The starting design was an antibody Fv that lay across the strands and adjoining loops of its target, a nucleic acid binding OB-fold protein (tRNA/helicase-type) from Methanococcus voltae. All structures and binding changes described here were computed, not measured.

Target sequence: MYKLQKICELSDIDSTVALIGNVKLVDYKGKKLKLYDETGEIVVSKVDGHYEKDDTLMILGILKLTPRGNVIYSNKVAKISDEIGKNAQIIEKYVSNICKY

Starting design: VH: EVQLVESGGGLVQPGRSLRLSCAASGFNIRIGDNHWVRQAPGKGLEWVSGISAVGGRTDYADSVKGRFTISRDNAKNSLYLQMNSLRAEDTALYYCAKKVFGSGRKRGQKYYWGQGTLVTVSS VL: DIQMTQSPSSLSASVGDRVTITCRASQSIFTELNWFQHKPGKAPKLLIYGASNLQSGVPSRFSGSGSGTDFTLTISSLQPEDFATYYCQQDYYTPRITFGQGTKLEIK

Structure prediction before any mutation:
Amino acid sequence: MYKLQKICELSDIDSTVALIGNVKLVDYKGKKLKLYDETGEIVVSKVDGHYEKDDTLMILGILKLTPRGNVIYSNKVAKISDEIGKNAQIIEKYVSNICKY
Amino acid sequence: EVQLVESGGGLVQPGRSLRLSCAASGFNIRIGDNHWVRQAPGKGLEWVSGISAVGGRTDYADSVKGRFTISRDNAKNSLYLQMNSLRAEDTALYYCAKKVFGSGRKRGQKYYWGQGTLVTVSS
Amino acid sequence: DIQMTQSPSSLSASVGDRVTITCRASQSIFTELNWFQHKPGKAPKLLIYGASNLQSGVPSRFSGSGSGTDFTLTISSLQPEDFATYYCQQDYYTPRITFGQGTKLEIK
């Protein structure tokens, strides 16, 4: 089961995760991109498809730990509108604490 | 506005310990990445340690690994550096630095820095 | 680890000169490179982020370019307040970051 999270809320290695964020950069050769939201940034690998800097994406995947750090292995990537992304993030913020103190 | 204020520096003898603190205000310490960066007299900036927003993952420069421990206390909105087994080469001005992102597209990224706290390790 | 090599290590220039500083990463960091200005007694100041994006409040005479492993900071017309030490810094993977050794820009 996927729960929409902010990047700073990610912690459990091998857990299933759902994120909405913006593309910071794309590595087409490595099938990777870097995603960010207001709480952090994270590399997403195993990305199929073509995305551009500043696209708003919903990503479903698994949080992994590599020697270089935390990475999401994507299961699904969807480009969504900025308006839909903002509305989904607002709803998640009201349902869960943003990066618990 | 985000503000970072370091404290805990001072004069200590080799082999002793110090704990540096960095109090954050205007922003949640849990958001973004946090770092300790130092500058020894006459030298350049050297990254010492960092703690990630994701899972609180820590990492250290080889020169301090095993001796220094970075931590944060979310309730106190503060970052710490526990420095054990201090050596003369640890003498430096220690900065607290924080990387954050704005929400949405085309917001820039920002780095916030404190004023630094001086650590002198001398006999 | 990603190593950052700056060139030159020091530079003497006059007000009005065009100055170029280069930075080389030991492996591709794409555009994940920042440029900082550091003056004695002050905290470092972010000039350029993401290789080429001018930080808010930074004069337009500063510009950055590059991607992959090779990056350049340019000051188009040097001003008296620009004499400082300049650092490139990579932050591709968190939390480890790396600074170049610095370029000291001095008045001639």
């Amino acid at each position: 089961m996927y729960k929409l999270q902010k990047i700073c809320e990610l912690s459990d290695i091998d857990s299933t995760v759902a994120l909405i964020g913006n593309v910071k950069l794309v590595d087409y050769k490595g099938k990777k991109l870097k995603l960010y939201d207001e709480t952090g940034e994270i590399v997403v690998s195993k990305v199929d498809g073509h995305y551009e800097k500043d696209d708003t994406l919903m990503i479903l995947g698994i949080l992994k730990l590599t020697p270089r750090g935390n990475v999401i292995y994507s299961n699904k990537v969807a480009k969504i509108s900025d308006e839909i992304g903002k509305n989904a993030q607002i709803i998640e913020k009201y349902v869960s604490n943003i990066c618990k103190y | 506005e985000v503000q970072l204020v370091e404290s805990g520096g001072g004069l200590v003898q080799p082999g002793r310990s110090l704990r540096l603190s960095c109090a954050a205000s205007g922003f949640n310490i849990r958001i973004g990445d946090n770092h300790w960066v130092r500058q020894a007299p006459g030298k350049g900036l050297e990254w010492v340690s960092g703690i990630s927003a994701v899972g609180g993952r820590t990492d250290y420069a080889d020169s301090v690994k095993g001796r220094f421990t970075i931590s944060r206390d979310n309730a106190k909105n503060s970052l710490y550096l526990q420095m054990n087994s201090l050596r003369a080469e640890d003498t430096a001005l220690y900065y607290c630095a924080k990387k954050v992102f704005g929400s949405g597209r085309k917001r820039g990224q920002k780095y916030y820095w404190g004023q630094g706290t001086l650590v002198t390790v001398s006999s | 680890d990603i190593q950052m090599t700056q060139s030159p290590s020091s530079l003497s220039a006059s007000v009005g000169d065009r100055v170029t500083i280069t930075c080389r990463a030991s492996q591709s960091i794409f555009t994940e490179l920042n440029w900082f200005q550091h003056k004695p007694g002050k905290a470092p100041k972010l000039l350029i982020y993401g290789a080429s994006n001018l930080q808010s409040g930074v004069p337009s005479r500063f510009s950055g370019s590059g991607s992959g492993t090779d990056f350049t900071l340019t000051i188009s017309s040097l001003q008296p307040e620009d004499f400082a030490t300049y650092y490139c810094q990579q932050d591709y993977y968190t939390p480890r970051i790396t600074f170049g050794q610095g370029t000291k820009l001095e008045i001639k």

Binder residues are marked VH or VL, and unmarked residues belong to the target. Numbering is sequential along each chain, not by an antibody scheme.

The first two VH loops sat against Cys8, Leu10, Thr39 and Asn70, while the third covered Tyr36 and Glu41 and reached Asp82. The VL loops gathered around Lys24, Leu25 and Lys34. This design was the first reference, meaning the best so far, from which each trial was made and against which it was judged.

## Trial 1: VH Gly55

The mutation was VH glycine 55 to leucine, in CDR-H2, where glycine shared a backbone hydrogen bond with Leu10. Predicted binding improved, and the variant became the reference. Leucine packed against Ser11 and Ile13, although the hydrogen bond and some neighboring packing were lost. Covering this target loop with a nonpolar side chain probably outweighed those losses.

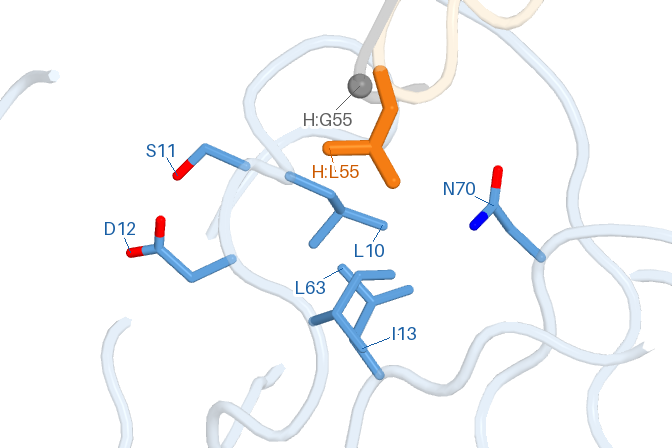
VH glycine 55 to leucine, with the old residue in gray, the new in orange, and target residues including Leu10, Ser11 and Ile13 in blue. Here and below, any dashes link polar atoms that lie close in one sampled model; only those that persist from model to model count as bonds in the text.

## Trial 2: VH Arg30 and Ala53

VH arginine 30 to leucine, in CDR-H1, was paired with VH alanine 53 to tryptophan, in CDR-H2. Arginine had hydrogen-bonded to the Cys8 backbone and rested on the target's Tyr101, while alanine grazed Cys8, Thr39 and Gly40. The pair was predicted to be strongly unfavorable. Neither new residue could be placed reliably, so contacts offered no explanation.

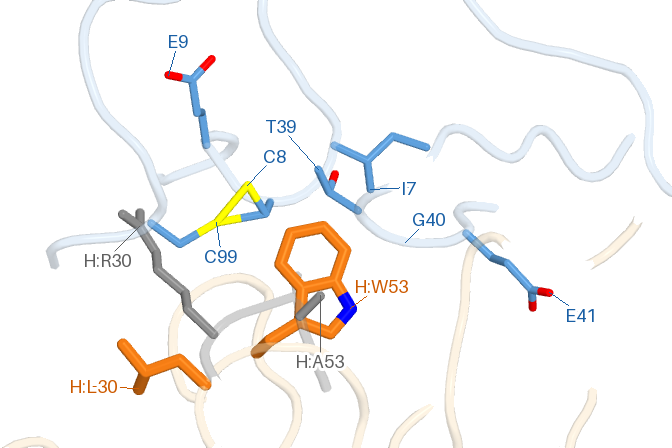
VH arginine 30 to leucine and alanine 53 to tryptophan, with target Cys8, Thr39 and Gly40.

## Trial 3: VH Arg30 and Arg105

This trial combined VH arginine 30 to alanine with VH arginine 105 to tyrosine, in CDR-H3. The arginines had engaged the Cys8 backbone and the Asp82 carboxylate, respectively. In the modelled complex, affinity fell sharply. Alanine only brushed Cys99, and tyrosine Asp54. Losing the hydrogen bond, the salt bridge or both was the likely cause.

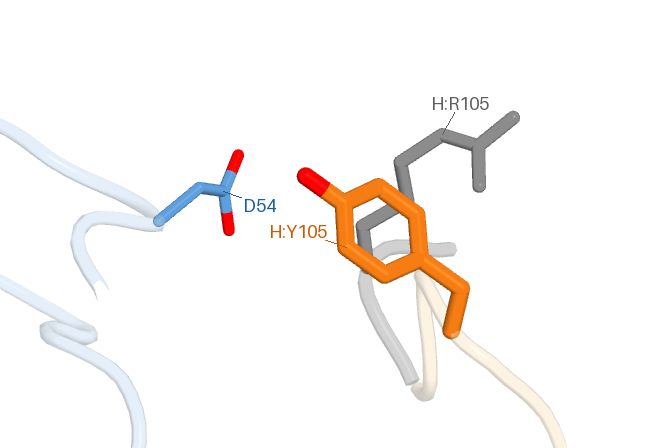
VH arginine 105 to tyrosine near target Asp54, with the old binder laid onto the new pose.

## Trial 4: VL Tyr92

VL tyrosine 92 to tryptophan altered a CDR-L3 residue that lay against Leu25 and bonded through its backbone to Lys34. Predicted binding was severely impaired. Tryptophan kept both contacts and added packing with Lys34 and Val43, which left the loss unexplained. More contact did not make a better design.

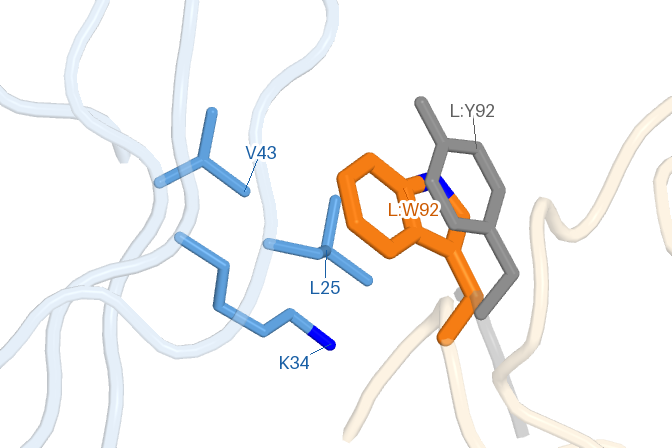
VL tyrosine 92 to tryptophan, with target Leu25, Lys34 and Val43.

## Trial 5: VL Thr94

In the same loop, VL threonine 94 to tyrosine replaced a residue that scarcely reached Glu41. The mutation had essentially no predicted effect and was not kept. The ring packed against Glu41 and Ile42 and hydrogen-bonded to the Asn70 backbone, suggesting room for an aromatic group but little need for one.

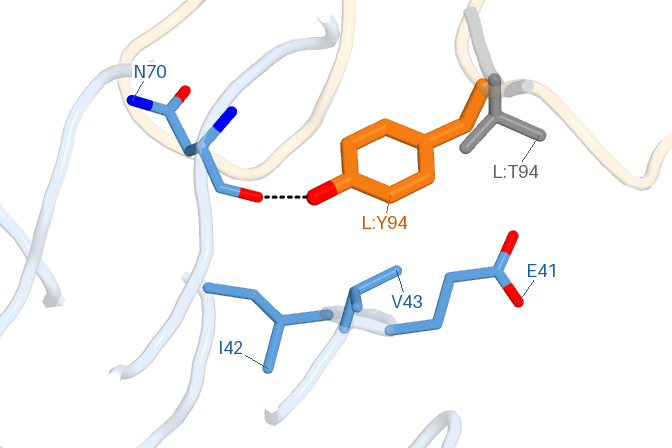
VL threonine 94 to tyrosine, with target Glu41, Ile42 and Asn70.

## Trial 6: VH Val54

VH valine 54 to serine changed a CDR-H2 residue that leaned on Asn70. For the complex, this meant a large drop in expected affinity. Serine hydrogen-bonded to Asn70 and contacted Ile7 and Leu10. Beside such nonpolar neighbors, the new bonds may not have repaid the cost of stripping water from a hydroxyl group.

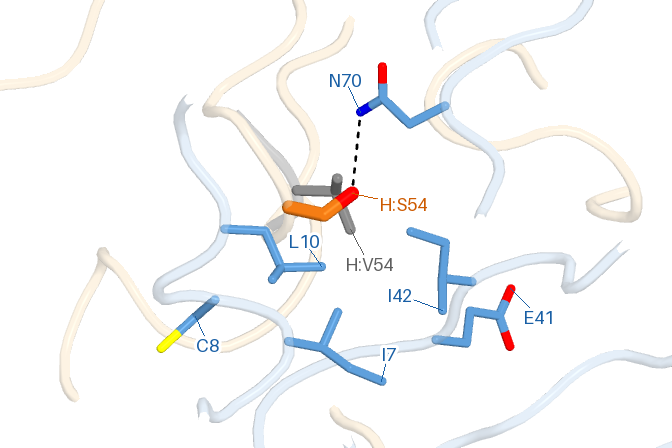
VH valine 54 to serine, with target Ile7, Leu10 and Asn70.

## Trial 7: VH Phe101

VH phenylalanine 101 to tryptophan enlarged a CDR-H3 ring that covered Tyr36, Glu38, Gly40 and Glu41. Predicted binding was about unchanged, and the reference stood. Tryptophan gained a hydrogen bond to Glu41 but packed only against Tyr36 and Gly40, apparently an even exchange.

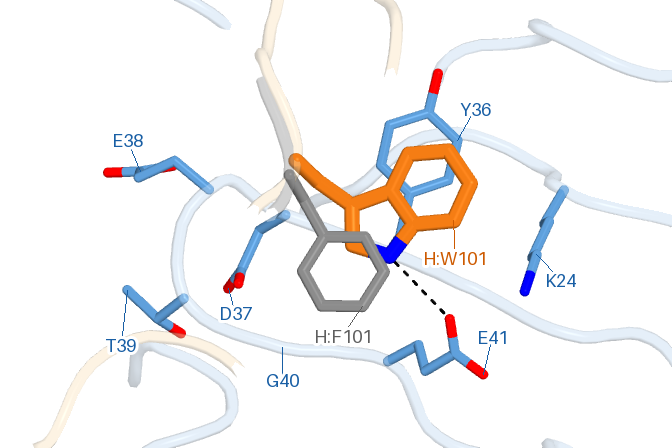
VH phenylalanine 101 to tryptophan, with target Tyr36, Gly40 and Glu41.

## Trial 8: VH Phe101 and Arg107

VH phenylalanine 101 to tyrosine came with VH arginine 107 to lysine, also in CDR-H3. The ring had covered the turn from Tyr36 to Glu41, and arginine had lain against Tyr36 and Asp37. The prediction was favorable, and both mutations entered the reference.

Tyrosine preserved the ring's packing. Lysine contacted Asn22, Tyr36 and Asp54, hydrogen-bonded to the Asp54 backbone, and took over the Asp82 salt bridge from VH Arg105. A better-placed positive charge may have helped, but neither mutation was tested alone.

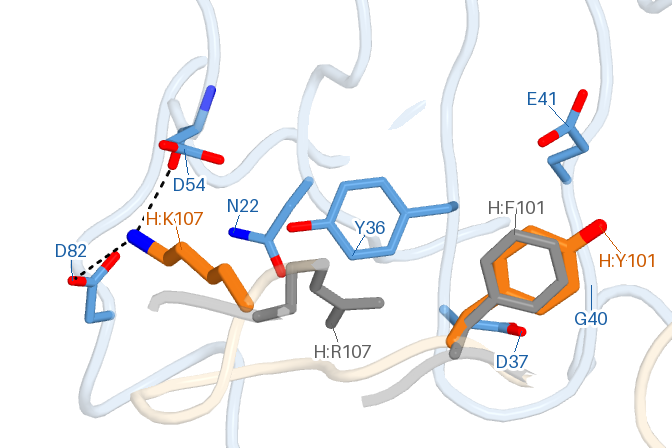
VH phenylalanine 101 to tyrosine and arginine 107 to lysine, with target Tyr36, Glu41, Asp54 and Asp82.

## Trial 9: VH Leu55 and Gly102

VH leucine 55 to phenylalanine was combined with VH glycine 102 to tyrosine. Leucine had rested on Ser11, while the CDR-H3 glycine skimmed Tyr36, Asp37 and Glu38. The change reduced the complex's computed affinity. Phenylalanine spread over Leu10, Ser11, Ile13, Leu63 and Asn70, whereas tyrosine hardly met Tyr36. Excess bulk or the loss of glycine's flexibility could have been responsible.

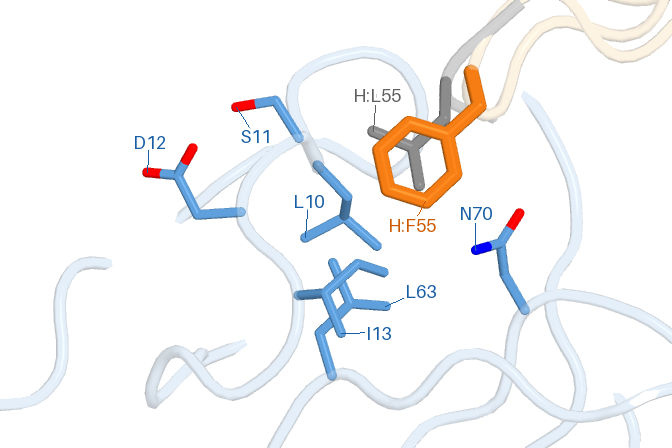
VH leucine 55 to phenylalanine, with target Leu10, Ser11, Ile13 and Leu63.

## Trial 10: VH Ile31 and Leu55

VH isoleucine 31 to asparagine, in CDR-H1, and VH leucine 55 to asparagine replaced side chains touching Thr39 and Ser11, respectively. Modelled binding was greatly impaired. Both contacts persisted, and VH Asn55 added hydrogen bonds to Leu10 and Asn70, but CDR-H3 lost some packing with Asn22, Tyr36 and Asp54. One or both sites probably preferred a nonpolar residue.

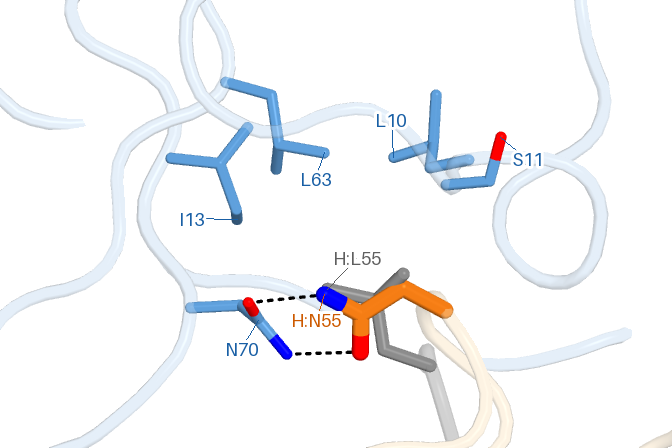
VH leucine 55 to asparagine, with target Leu10, Ser11 and Asn70.

## Trial 11: VH Leu55 and VL Phe30

VH leucine 55 to asparagine, beside Ser11, was next paired with VL phenylalanine 30 to lysine, where the CDR-L1 ring covered Leu25 and Asp27. This was predicted to be unfavorable. Asparagine now made only glancing contacts, and lysine kept Leu25 but formed no salt bridge with Asp27. Reduced nonpolar packing at either site was a plausible cause.

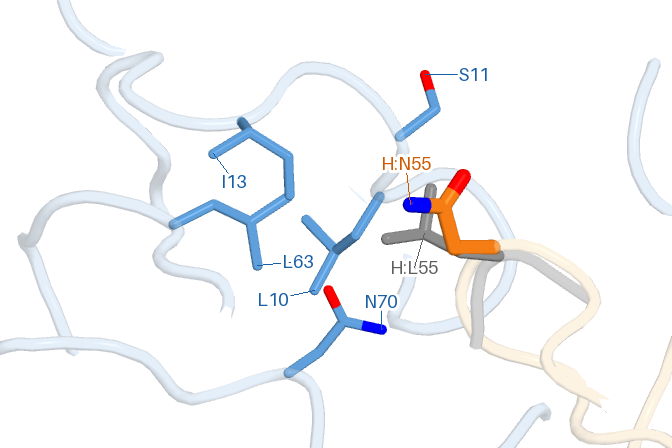
VH leucine 55 to asparagine, with target Ser11, Ile13 and Asn70.

## Trial 12: VH Ile31 and Tyr101

VH isoleucine 31 to leucine accompanied VH tyrosine 101 to proline. Isoleucine had touched Thr39, and tyrosine the surrounding turn. In complex with the target, the variant lost much predicted affinity. Leucine still met Thr39, but proline reached only Glu38 and Thr39, and the binder shifted. Removing the ring and constraining the backbone may have disturbed CDR-H3, though leucine could also have contributed.

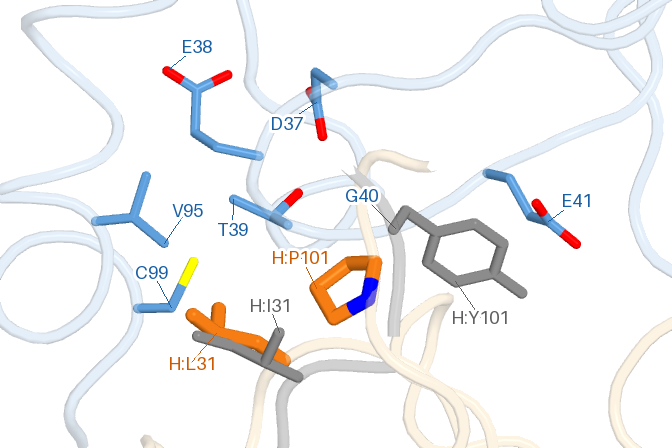
VH isoleucine 31 to leucine and tyrosine 101 to proline, with target Glu38, Thr39 and Glu41.

## Trial 13: VH Ser103

VH serine 103 to glutamine lengthened a CDR-H3 residue in faint contact with Asn22 and Glu38. Computed binding stayed about level, and the mutation was not kept. Glutamine packed against Glu38 and VH Arg105 regained its Asp82 salt bridge, but VH Lys107 lost packing, perhaps cancelling the gains.

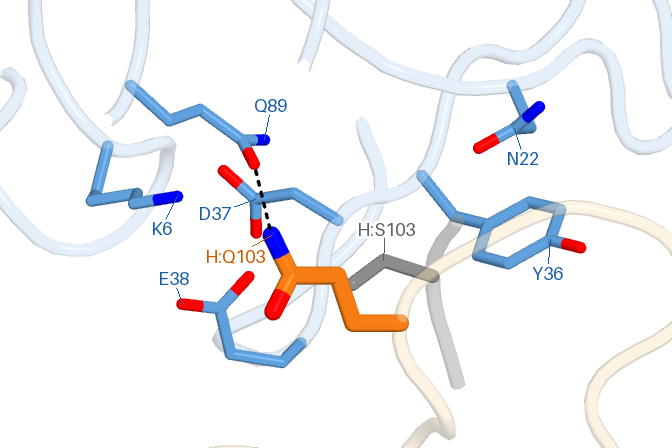
VH serine 103 to glutamine, with target Asn22 and Glu38.

## Trial 14: VH Arg30 and Tyr101

VH arginine 30 to isoleucine and VH tyrosine 101 to threonine replaced the residues engaging the Cys8 backbone and the turn from Tyr36 to Glu41. The prediction was highly unfavorable. The positions of both new residues were uncertain, so the cause remained open, although the result echoed earlier trials that removed this arginine or this ring.

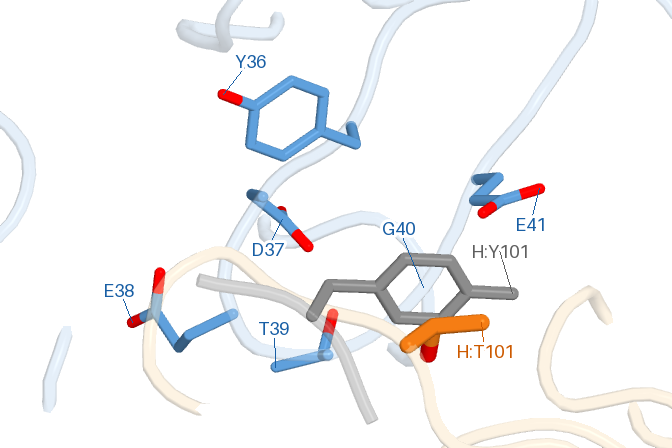
VH tyrosine 101 to threonine, with target Tyr36 through Glu41.

## Trial 15: VL Thr31 and Glu32

In CDR-L1, VL threonine 31 to glutamate was paired with VL glutamate 32 to leucine. Threonine had grazed Lys53, while the original glutamate lay against Lys24 and Leu25 and formed a salt bridge with Lys24. The pair enhanced the complex's predicted affinity and was carried forward.

VL Glu31 made little contact, but VL Leu32 packed against Lys24, Leu25 and Lys34. Lys24 gained hydrogen bonds to VH Tyr101 and the VL Asp91 backbone. Lysine has a long hydrocarbon stem, so leucine may have suited this patch while other groups satisfied the charged tip. The two mutations' contributions were not separated.

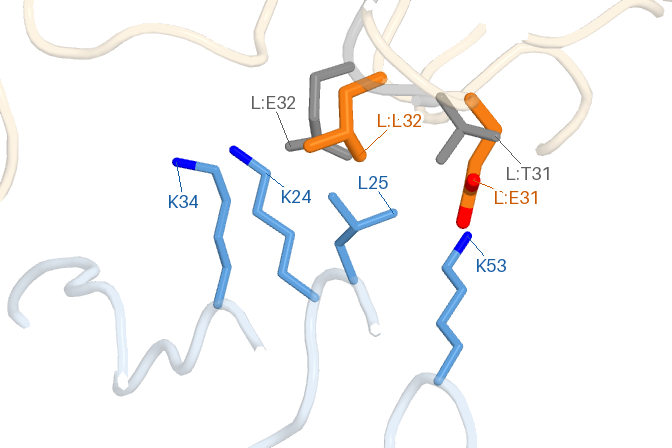
VL threonine 31 to glutamate and glutamate 32 to leucine, with target Lys24, Leu25, Lys34 and Lys53.

## The resulting design

The best design came from trial 15 and carried VH Leu55, Tyr101 and Lys107 with VL Glu31 and Leu32. It was predicted to bind far better than the start, with a confidently modelled interface.

Final design: VH: EVQLVESGGGLVQPGRSLRLSCAASGFNIRIGDNHWVRQAPGKGLEWVSGISAVLGRTDYADSVKGRFTISRDNAKNSLYLQMNSLRAEDTALYYCAKKVYGSGRKKGQKYYWGQGTLVTVSS VL: DIQMTQSPSSLSASVGDRVTITCRASQSIFELLNWFQHKPGKAPKLLIYGASNLQSGVPSRFSGSGSGTDFTLTISSLQPEDFATYYCQQDYYTPRITFGQGTKLEIK

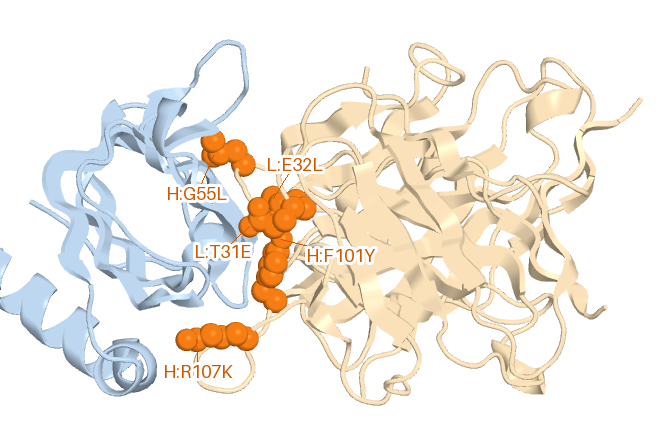
The whole final complex, with the target in pale blue, the binder in pale orange and the changed side chains as orange spheres.

The predictions favored aliphatic side chains at VH 54 and 55, beside Asn70 and Ser11, and an aromatic ring at VH 101 over Tyr36 and Glu41. Paired mutations also pointed, less firmly, to VH Arg30 at the Cys8 backbone, VH Ile31 on Thr39 and VH Lys107 between Asp54 and Asp82. Around Lys24, Leu25 and Lys34, the favored surface was largely nonpolar, formed by VL Phe30, Leu32 and Tyr92, with polar partners nearby for Lys24.

The predictions argued most directly against serine at VH 54 and tryptophan at VL 92. They also disfavored every combination that removed VH Arg30 or the ring at VH 101, or put asparagine or phenylalanine at VH 55. Extra bulk and extra hydrogen bonds were not in themselves rewarded.